Target, a bacterial nickel superoxide dismutase: MKEIISGFLNSNFDIETVSAHCDIPCKIYDPISAQIAVLTMIRIVDLIGELDTSDSASLESRAQFIRLVLQKEEHGLKVKEEIRVIWGDYFKTPQFESFPEIHDLTHSIMLECSKSKQNLSKDSTLKLLEKVNRFAEIFWLSKNVKVFRQVCPYPPQKELVYPDLK

Starting binder, a 79-residue miniprotein: GHELRRLVRRARRMGRKWVRAIQRYERRGHKHEDEMMVYFYMARAGAAKMELLRRFPHSHEARRTVREIVQAVRDTLAQ

Computed backbone of the complex, before any changes:
Amino acid sequence: MKEIISGFLNSNFDIETVSAHCDIPCKIYDPISAQIAVLTMIRIVDLIGELDTSDSASLESRAQFIRLVLQKEEHGLKVKEEIRVIWGDYFKTPQFESFPEIHDLTHSIMLECSKSKQNLSKDSTLKLLEKVNRFAEIFWLSKNVKVFRQVCPYPPQKELVYPDLK
Amino acid sequence: GHELRRLVRRARRMGRKWVRAIQRYERRGHKHEDEMMVYFYMARAGAAKMELLRRFPHSHEARRTVREIVQAVRDTLAQ
Repeated sequence: MKEIISGFLNSNFDIETVSAHCDIPCKIYDPISAQIAVLTMIRIVDLIGELDTSDSASLESRAQFIRLVLQKEEHGLKVKEEIRVIWGDYFKTPQFESFPEIHDLTHSIMLECSKSKQNLSKDSTLKLLEKVNRFAEIFWLSKNVKVFRQVCPYPPQKELVYPDLK
Repeated sequence: GHELRRLVRRARRMGRKWVRAIQRYERRGHKHEDEMMVYFYMARAGAAKMELLRRFPHSHEARRTVREIVQAVRDTLAQ
């Protein structure tokens, strides 16, 4: 234990100076980034469940557990940011009038995302996916784009809302 | 400002949970389940630190907060 903690402090608690900075106003909005982030959280929970986390687990398994929990936290933050950007920047009065449920839905996504970060429960990440899929549906309907539901062609093979762009 | 204080509070909270998890592990006779909780909160503290320093890399308060977390963990391990 002490060796793992000391290694983590030395490698992950150094001050980092690298930052991404973008000054370009993009106005490019697509819920797919949030959907992929939730899928990644679900995949991470599956990968944690496949790890040997017993008291005989290798150092590599223990290090992988730590990395997976860290990555789940990061993807939860990404879900919140992506949804907040679309809700705050794309949705205007006409969209709010057509889809007034978007405000409660956005808030519930923030709450469910925070709940998912507090534990390793797959149930919470699946509920989050349902909410983010509904958000994606509203987004496309607000653009007069029909949607369909289909299982994604990659792990964790969960159903997504897709735009019908034909 | 407000966002800096929010992230500082979050990082401090995660650091405290990490320290408490270490203390629980020591008190309860080094149980494996308690060790896994130490690693869980270690990862969460690391994520909180990364967000804080990514957003505010030059803040003296942010840097101090990170140093305080490191010292608190080291002090706990030295017991």

The site on the target is mostly helical. Its Met1, Ile5, Phe8, Leu9 and Phe13 form a hydrophobic surface with Phe65, Ile66, Val69 and Leu70, bordered by loops and by charged residues such as Arg62, Glu73, Glu74 and Glu81. The binder has three helices, and helix 2 supplies most of the contacts.

All structures and binding effects described here are computed predictions, not experimental findings. Substitutions are always in the binder, and each variant is compared with the baseline, the best design up to that point.

## Variant 1

Is predicted binding lower or higher after Met14→Leu + Lys49→Tyr?

Result: Higher, and both substitutions enter the baseline. On helix 2, Lys49 hydrogen-bonds to the backbone of target Asn12 and rests against target Phe13; tyrosine keeps only the latter contact. On helix 1, Leu14 grazes target Glu73, where methionine has no stable partner. The binder also loses some packing against target Ile5 and Leu9, so the contacts do not readily explain the gain.

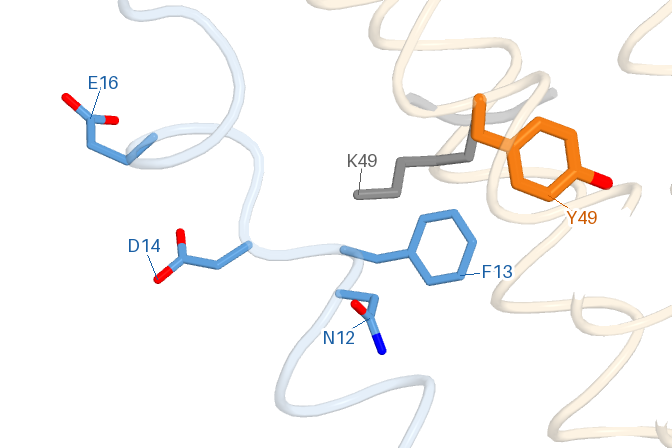
Lys49→Tyr beside target Asn12, Phe13, Asp14 and Glu16, with the old side chain gray, the new one orange and target residues blue. Here and below, any dashes link polar atoms that lie close in one sampled model; the text goes by what most predictions agree on, which may be fewer bonds.

## Variant 2

Is Tyr49→Met + Thr76→Val bad news for predicted binding?

Result: Yes, very bad news, and the baseline stays. The variant cannot be placed reliably on the target, so its contacts are unknown. It removes the ring lying against target Phe13 and alters a helix 3 position with no lasting target contact. Either change could be responsible.

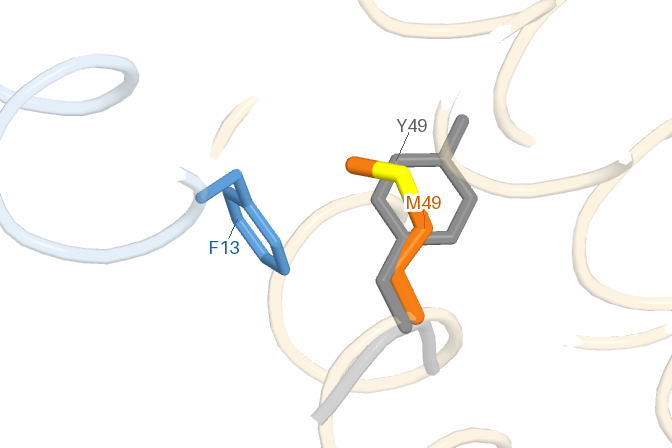
Tyr49→Met, shown with target Phe13.

## Variant 3

Is the target expected to be bound less tightly after Glu51→Tyr?

Result: No, more tightly, and Tyr51 is carried forward. Both side chains reach from helix 2 to target Leu77, but tyrosine adds a hydrogen bond to target Glu81. Its ring probably suits the leucine better, and removing a negative charge near the target's glutamates may also help.

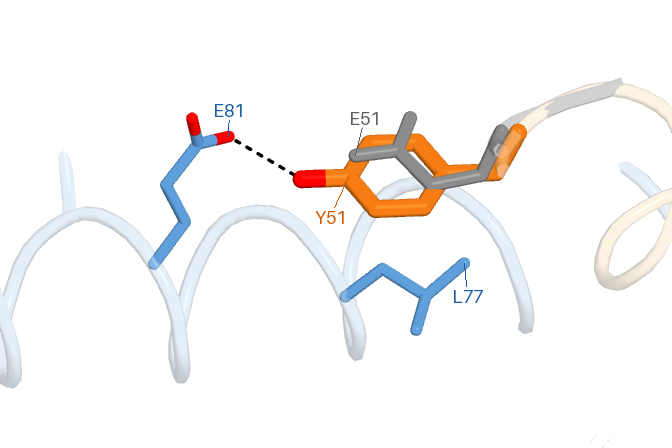
Glu51→Tyr beside target Leu77 and Glu81.

## Variant 4

Does modelled binding fall or rise after Phe40→Met?

Result: It falls sharply, and Phe40 stays. This helix 2 ring nestles among target Phe65, Val69, Gln118, Asn119 and Leu120. With methionine, no dependable bound arrangement emerges, which suggests that a flexible chain cannot stand in for the broad, rigid ring.

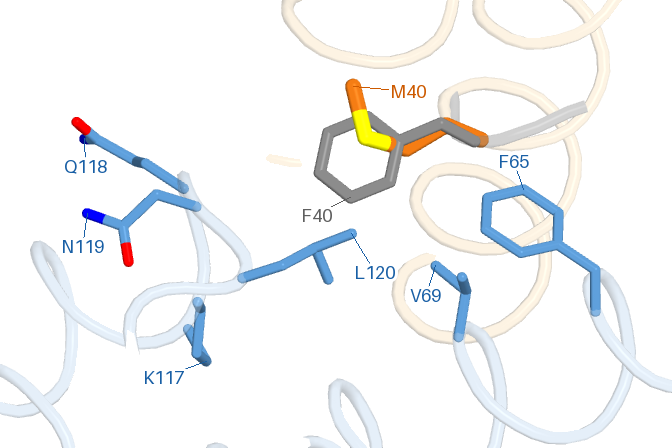
Phe40→Met, shown with target Phe65, Val69 and Lys117 through Leu120.

## Variant 5

Is Glu35→Leu + Gly46→Ala + Met50→Leu + Arg74→Pro bad news for computed binding?

Result: No, it is good news, and all four join the baseline. On helix 2, Leu35 gives up a salt bridge to target Arg62 but stays against target Met1. Ala46 packs against target Phe8 and Phe13, whereas glycine only brushes the first. Leu50 loses methionine's contact with target Leu70 and hardly reaches target Asn12. On helix 3, Pro74 keeps target Leu9 but drops a hydrogen bond to target Asn10.

Elsewhere, binder Arg54 gains a salt bridge to target Glu74. A better nonpolar fit at positions 35 and 46 is a plausible explanation, though no substitution is tested alone.

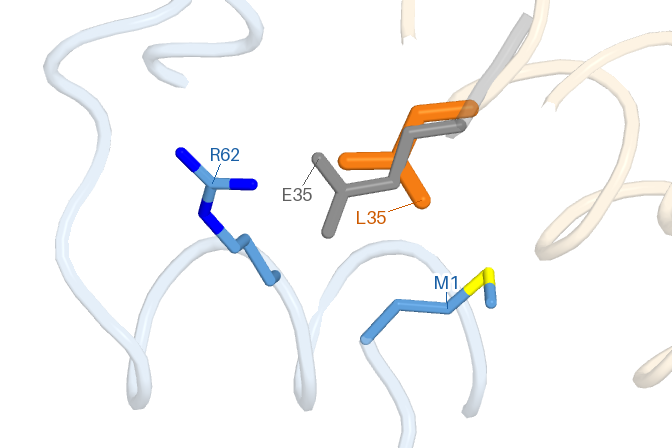
Glu35→Leu beside target Met1 and Arg62.

## Variant 6

Is the target predicted to be held less tightly after Tyr25→His + Ala43→Ser?

Result: Yes, less tightly, so neither is kept. His25 on helix 1 preserves the contact with target Met1. Ala43 on helix 2 sits against target Ile66, Val69 and Leu70; serine keeps the last two and hydrogen-bonds to the backbone of the first. Burying a hydroxyl in this oily patch may cost more than the bond repays, although His25 could also contribute.

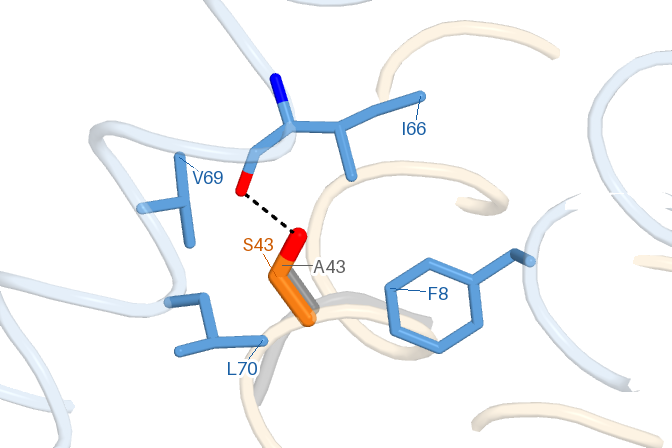
Ala43→Ser among target Phe8, Ile66, Val69 and Leu70.

## Variant 7

Is computed binding lower or higher after Phe40→Tyr + Ala46→Gly?

Result: Much lower, and the baseline stands. Tyr40 still meets target Val69 and Leu120 and adds hydrogen bonds to the backbone of target Lys117, Gln118 and Asn119. Gly46 nearly loses touch with target Phe8 and Phe13. The missing methyl group, the cost of stripping water from the new hydroxyl, or both may outweigh the added bonds.

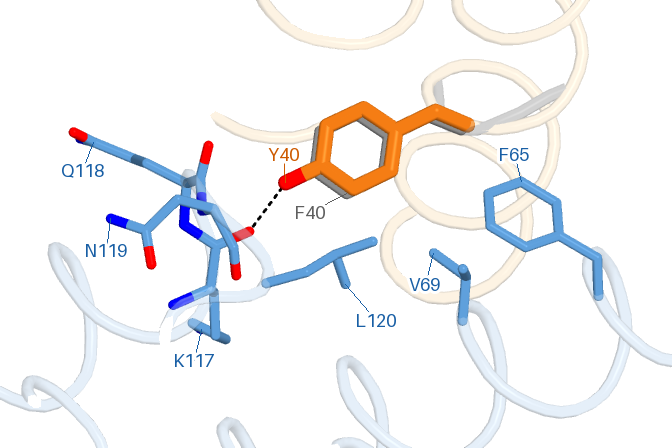
Phe40→Tyr beside target Phe65, Val69 and Lys117 through Leu120.

## Variant 8

Would Leu35→Glu + Arg44→Lys be bad news for modelled binding?

Result: Yes, very bad news, and both are discarded. Glu35 regains its salt bridge to target Arg62. On helix 2, Lys44 retains arginine's salt bridge to target Glu73 and its hydrogen bond to the backbone of target Lys117, but no longer meets target Gln118. A charge beside target Met1 or the loss of arginine's flat end group may matter, but these modest changes do not fully explain so large a drop.

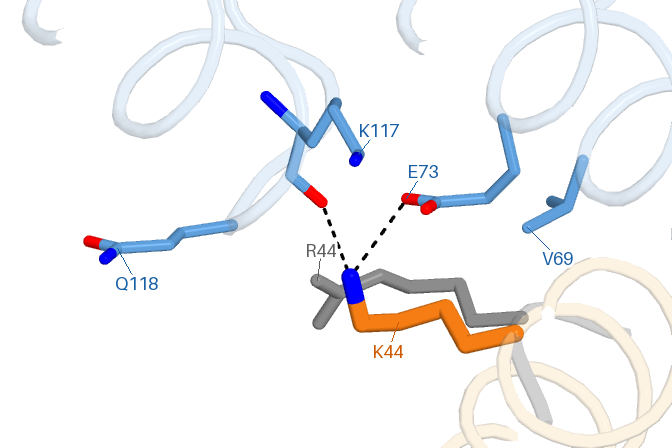
Arg44→Lys beside target Val69, Glu73, Lys117 and Gln118.

## Variant 9

Is the target expected to be bound less tightly after Tyr39→Asp + Tyr49→Arg?

Result: No, about equally tightly, and the baseline keeps both tyrosines. On helix 2, Asp39 loses target Ile4, stays against target Phe65 and Ile66, and turns a packing contact with target Arg62 into a salt bridge. Arg49 lets go of target Phe13. The new charge pair may offset the lost packing; in this combination, neither ring is indispensable.

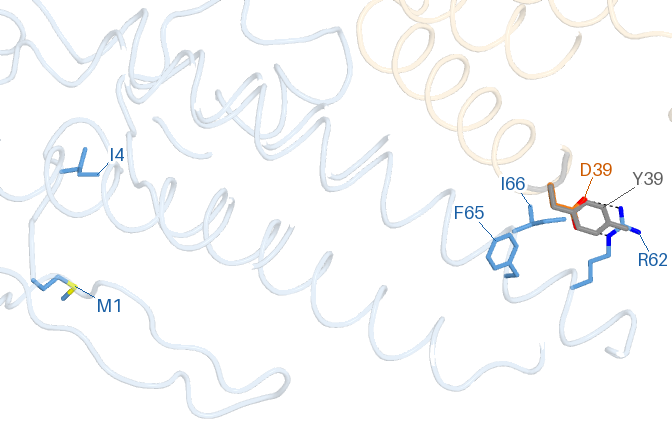
Tyr39→Asp among target Met1, Ile4, Arg62, Phe65 and Ile66.

## Variant 10

Does predicted binding fall or rise after Ala47→Ser + Tyr51→His + Arg54→His + Leu77→Met?

Result: It falls steeply, and none is retained. In the baseline's helix 2, Ala47 meets target Leu70 and Glu73, Tyr51 meets target Leu77, and Arg54 pairs with target Glu74. The binder's own Leu77, on helix 3, lies against target Lys2 and Ile5. The variant has no trustworthy placement, and the loss cannot be traced to any one change.

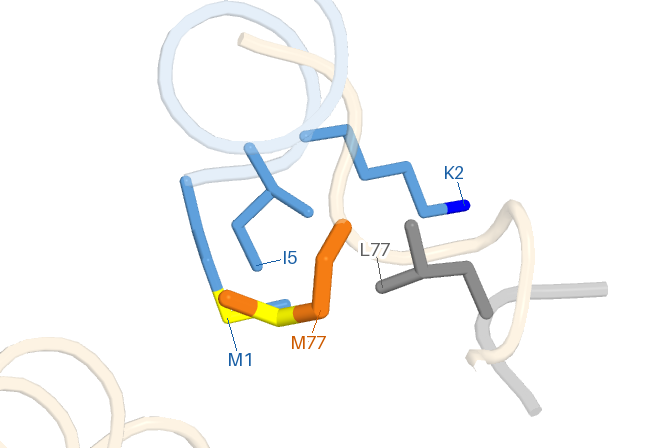
Binder Leu77→Met near target Met1, Lys2 and Ile5, with the variant superimposed on the baseline's pose.

## Variant 11

Is Tyr39→Ile + Arg54→Ala bad news for predicted binding?

Result: Yes, very bad news, and the baseline is unchanged. How the variant sits is uncertain. It removes the ring touching target Ile4, Arg62, Phe65 and Ile66, along with the charge that pairs with target Glu74. Since variant 9 tolerates losing Tyr39, the loss of Arg54 is a reasonable suspect, but branched isoleucine might also fit poorly where aspartate is accepted.

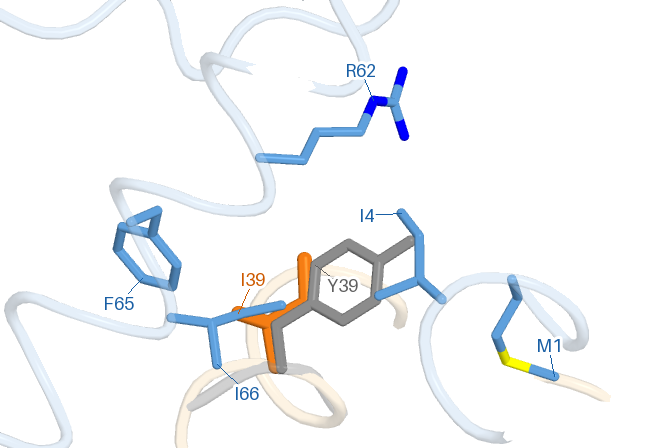
Tyr39→Ile near target Met1, Ile4, Arg62, Phe65 and Ile66, with the variant overlaid on the baseline's pose.

## Variant 12

Is the target predicted to be held less tightly after Arg10→Asn + Leu53→Phe?

Result: No, more tightly, and this becomes the baseline. On helix 1, Asn10 removes a positive charge near target Lys117 and just reaches target Leu77. On helix 2, Phe53 keeps leucine's contact with target Ile15 and extends to target Val18. Binder Glu3 also gains a salt bridge to target Arg84. Reduced repulsion and wider hydrophobic coverage may both contribute.

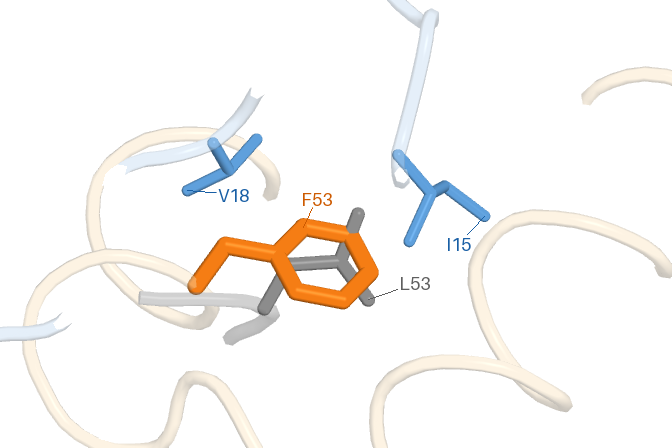
Leu53→Phe beside target Ile15 and Val18.

## Variant 13

Is modelled binding lower or higher after Ala47→Ile + Pro57→Gly?

Result: Lower, so neither is adopted. Like alanine, Ile47 touches target Leu70, Glu73 and Glu74, but the binder shifts and its Ala46 leaves target Phe8 and Phe13. In the loop after helix 2, Gly57 loses proline's contact with target Ala20. Extra bulk may displace the helix, and a looser loop could add to the cost.

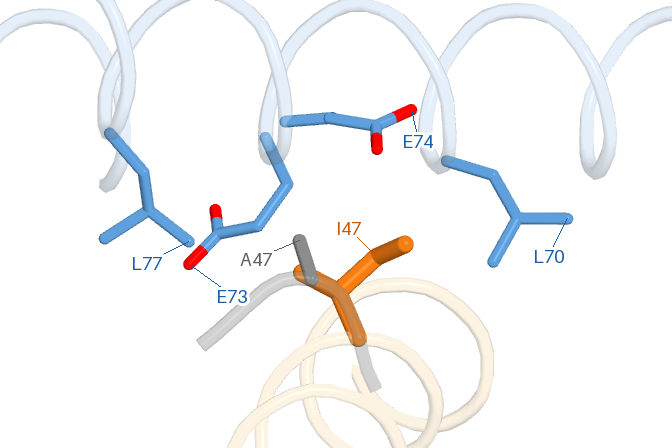
Ala47→Ile among target Leu70, Glu73, Glu74 and Leu77.

## Variant 14

Would Tyr49→Phe + His58→Trp be bad news for computed binding?

Result: No, neither good nor bad, and the baseline stays. Phe49 touches target Phe13 more faintly than tyrosine does, and loop residue Trp58 loses histidine's glancing contact with target Ala20. The salt bridge from binder Glu3 to target Arg84 also disappears, suggesting that none of these contacts is decisive.

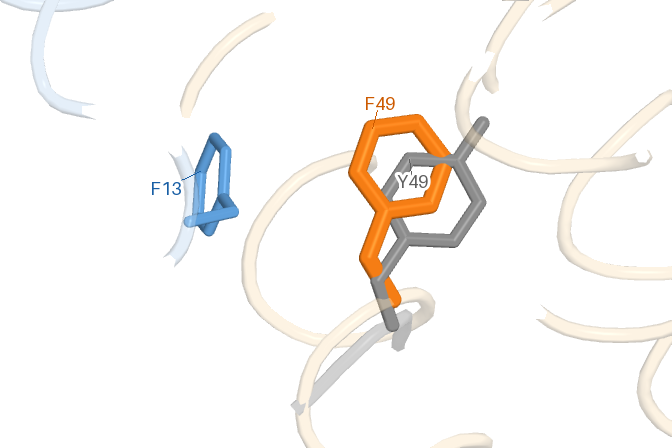
Tyr49→Phe beside target Phe13.

## Variant 15

Is the target expected to be bound less tightly after Ala47→Ser?

Result: Yes, less tightly, and Ala47 remains. Serine stays against target Glu73 and hydrogen-bonds to target Glu74, but loses target Leu70. The binder's neighbouring Ala46 also parts from target Phe13. The polar bond apparently fails to make up for the nonpolar packing.

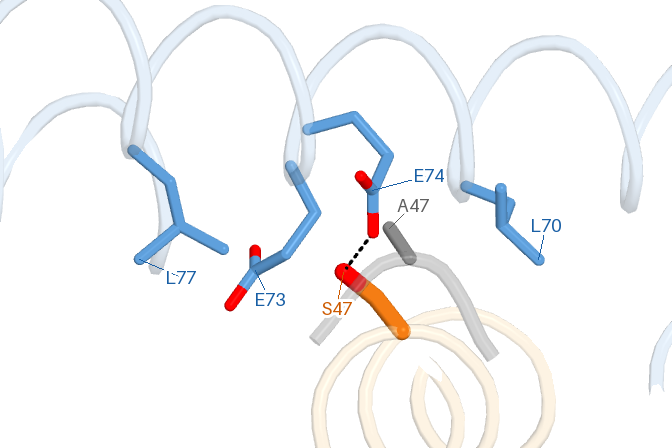
Ala47→Ser among target Leu70, Glu73, Glu74 and Leu77.

## Variant 16

Is predicted binding lower or higher after Ala47→Val + Arg55→Leu?

Result: Lower, and neither is kept. Val47 has the same partners as alanine, but binder Ala46 and Tyr49 both lose target Phe13. On helix 2, Leu55 forfeits arginine's salt bridge to target Glu81. Crowding at position 47 would agree with variant 13, though the lost charge pair could equally be the cause.

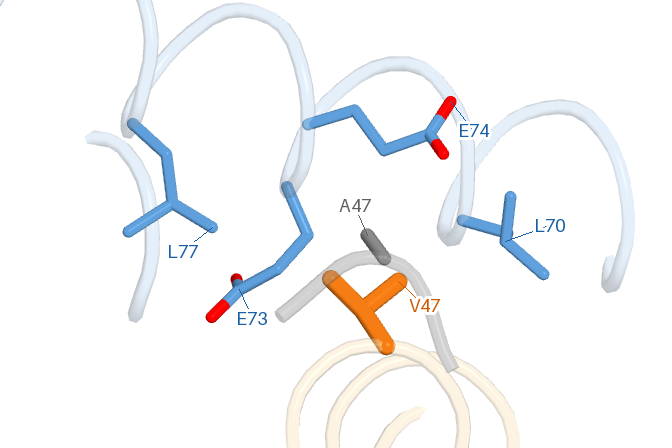
Ala47→Val among target Leu70, Glu73, Glu74 and Leu77.

## The best design

Variant 12 is the best overall, with a confidently modelled interface and far better predicted binding than the start. It carries Arg10→Asn + Met14→Leu + Glu35→Leu + Gly46→Ala + Lys49→Tyr + Met50→Leu + Glu51→Tyr + Leu53→Phe + Arg74→Pro.

Final sequence: GHELRRLVRNARRLGRKWVRAIQRYERRGHKHEDLMMVYFYMARAAAAYLYLFRRFPHSHEARRTVREIVQAVPDTLAQ

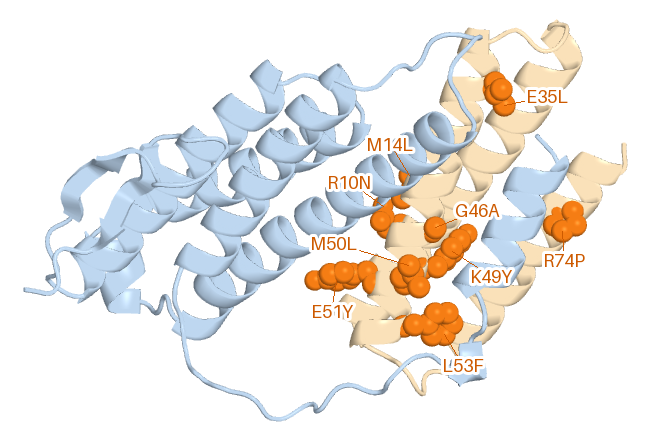
The whole final complex, with the target pale blue, the binder pale orange and side chains that differ from the start as orange spheres.

## What this target wants

The predictions favor a closely fitting nonpolar face on binder helix 2. Single substitutions give the clearest evidence: phenylalanine over methionine at 40, by target Val69 and Leu120; alanine over serine at 47, against target Leu70; and tyrosine over glutamate at 51, by target Leu77 and Glu81.

Combined substitutions more tentatively support alanine at binder positions 43 and 46, leucine at 35, phenylalanine at 53 and a neutral residue at 10. They also favor keeping binder Arg44, Arg54 and Arg55 opposite target Glu73, Glu74 and Glu81, respectively. Binder positions 39 and 49 accept some replacements, but not in every combination.

Designs fare worse in the predictions when they enlarge Ala47, trim Ala46, replace those arginines or add hydroxyl groups at 40, 43 or 47. Each of those hydroxyls can find a hydrogen bond, yet the predictions prefer the designs that keep the nonpolar packing.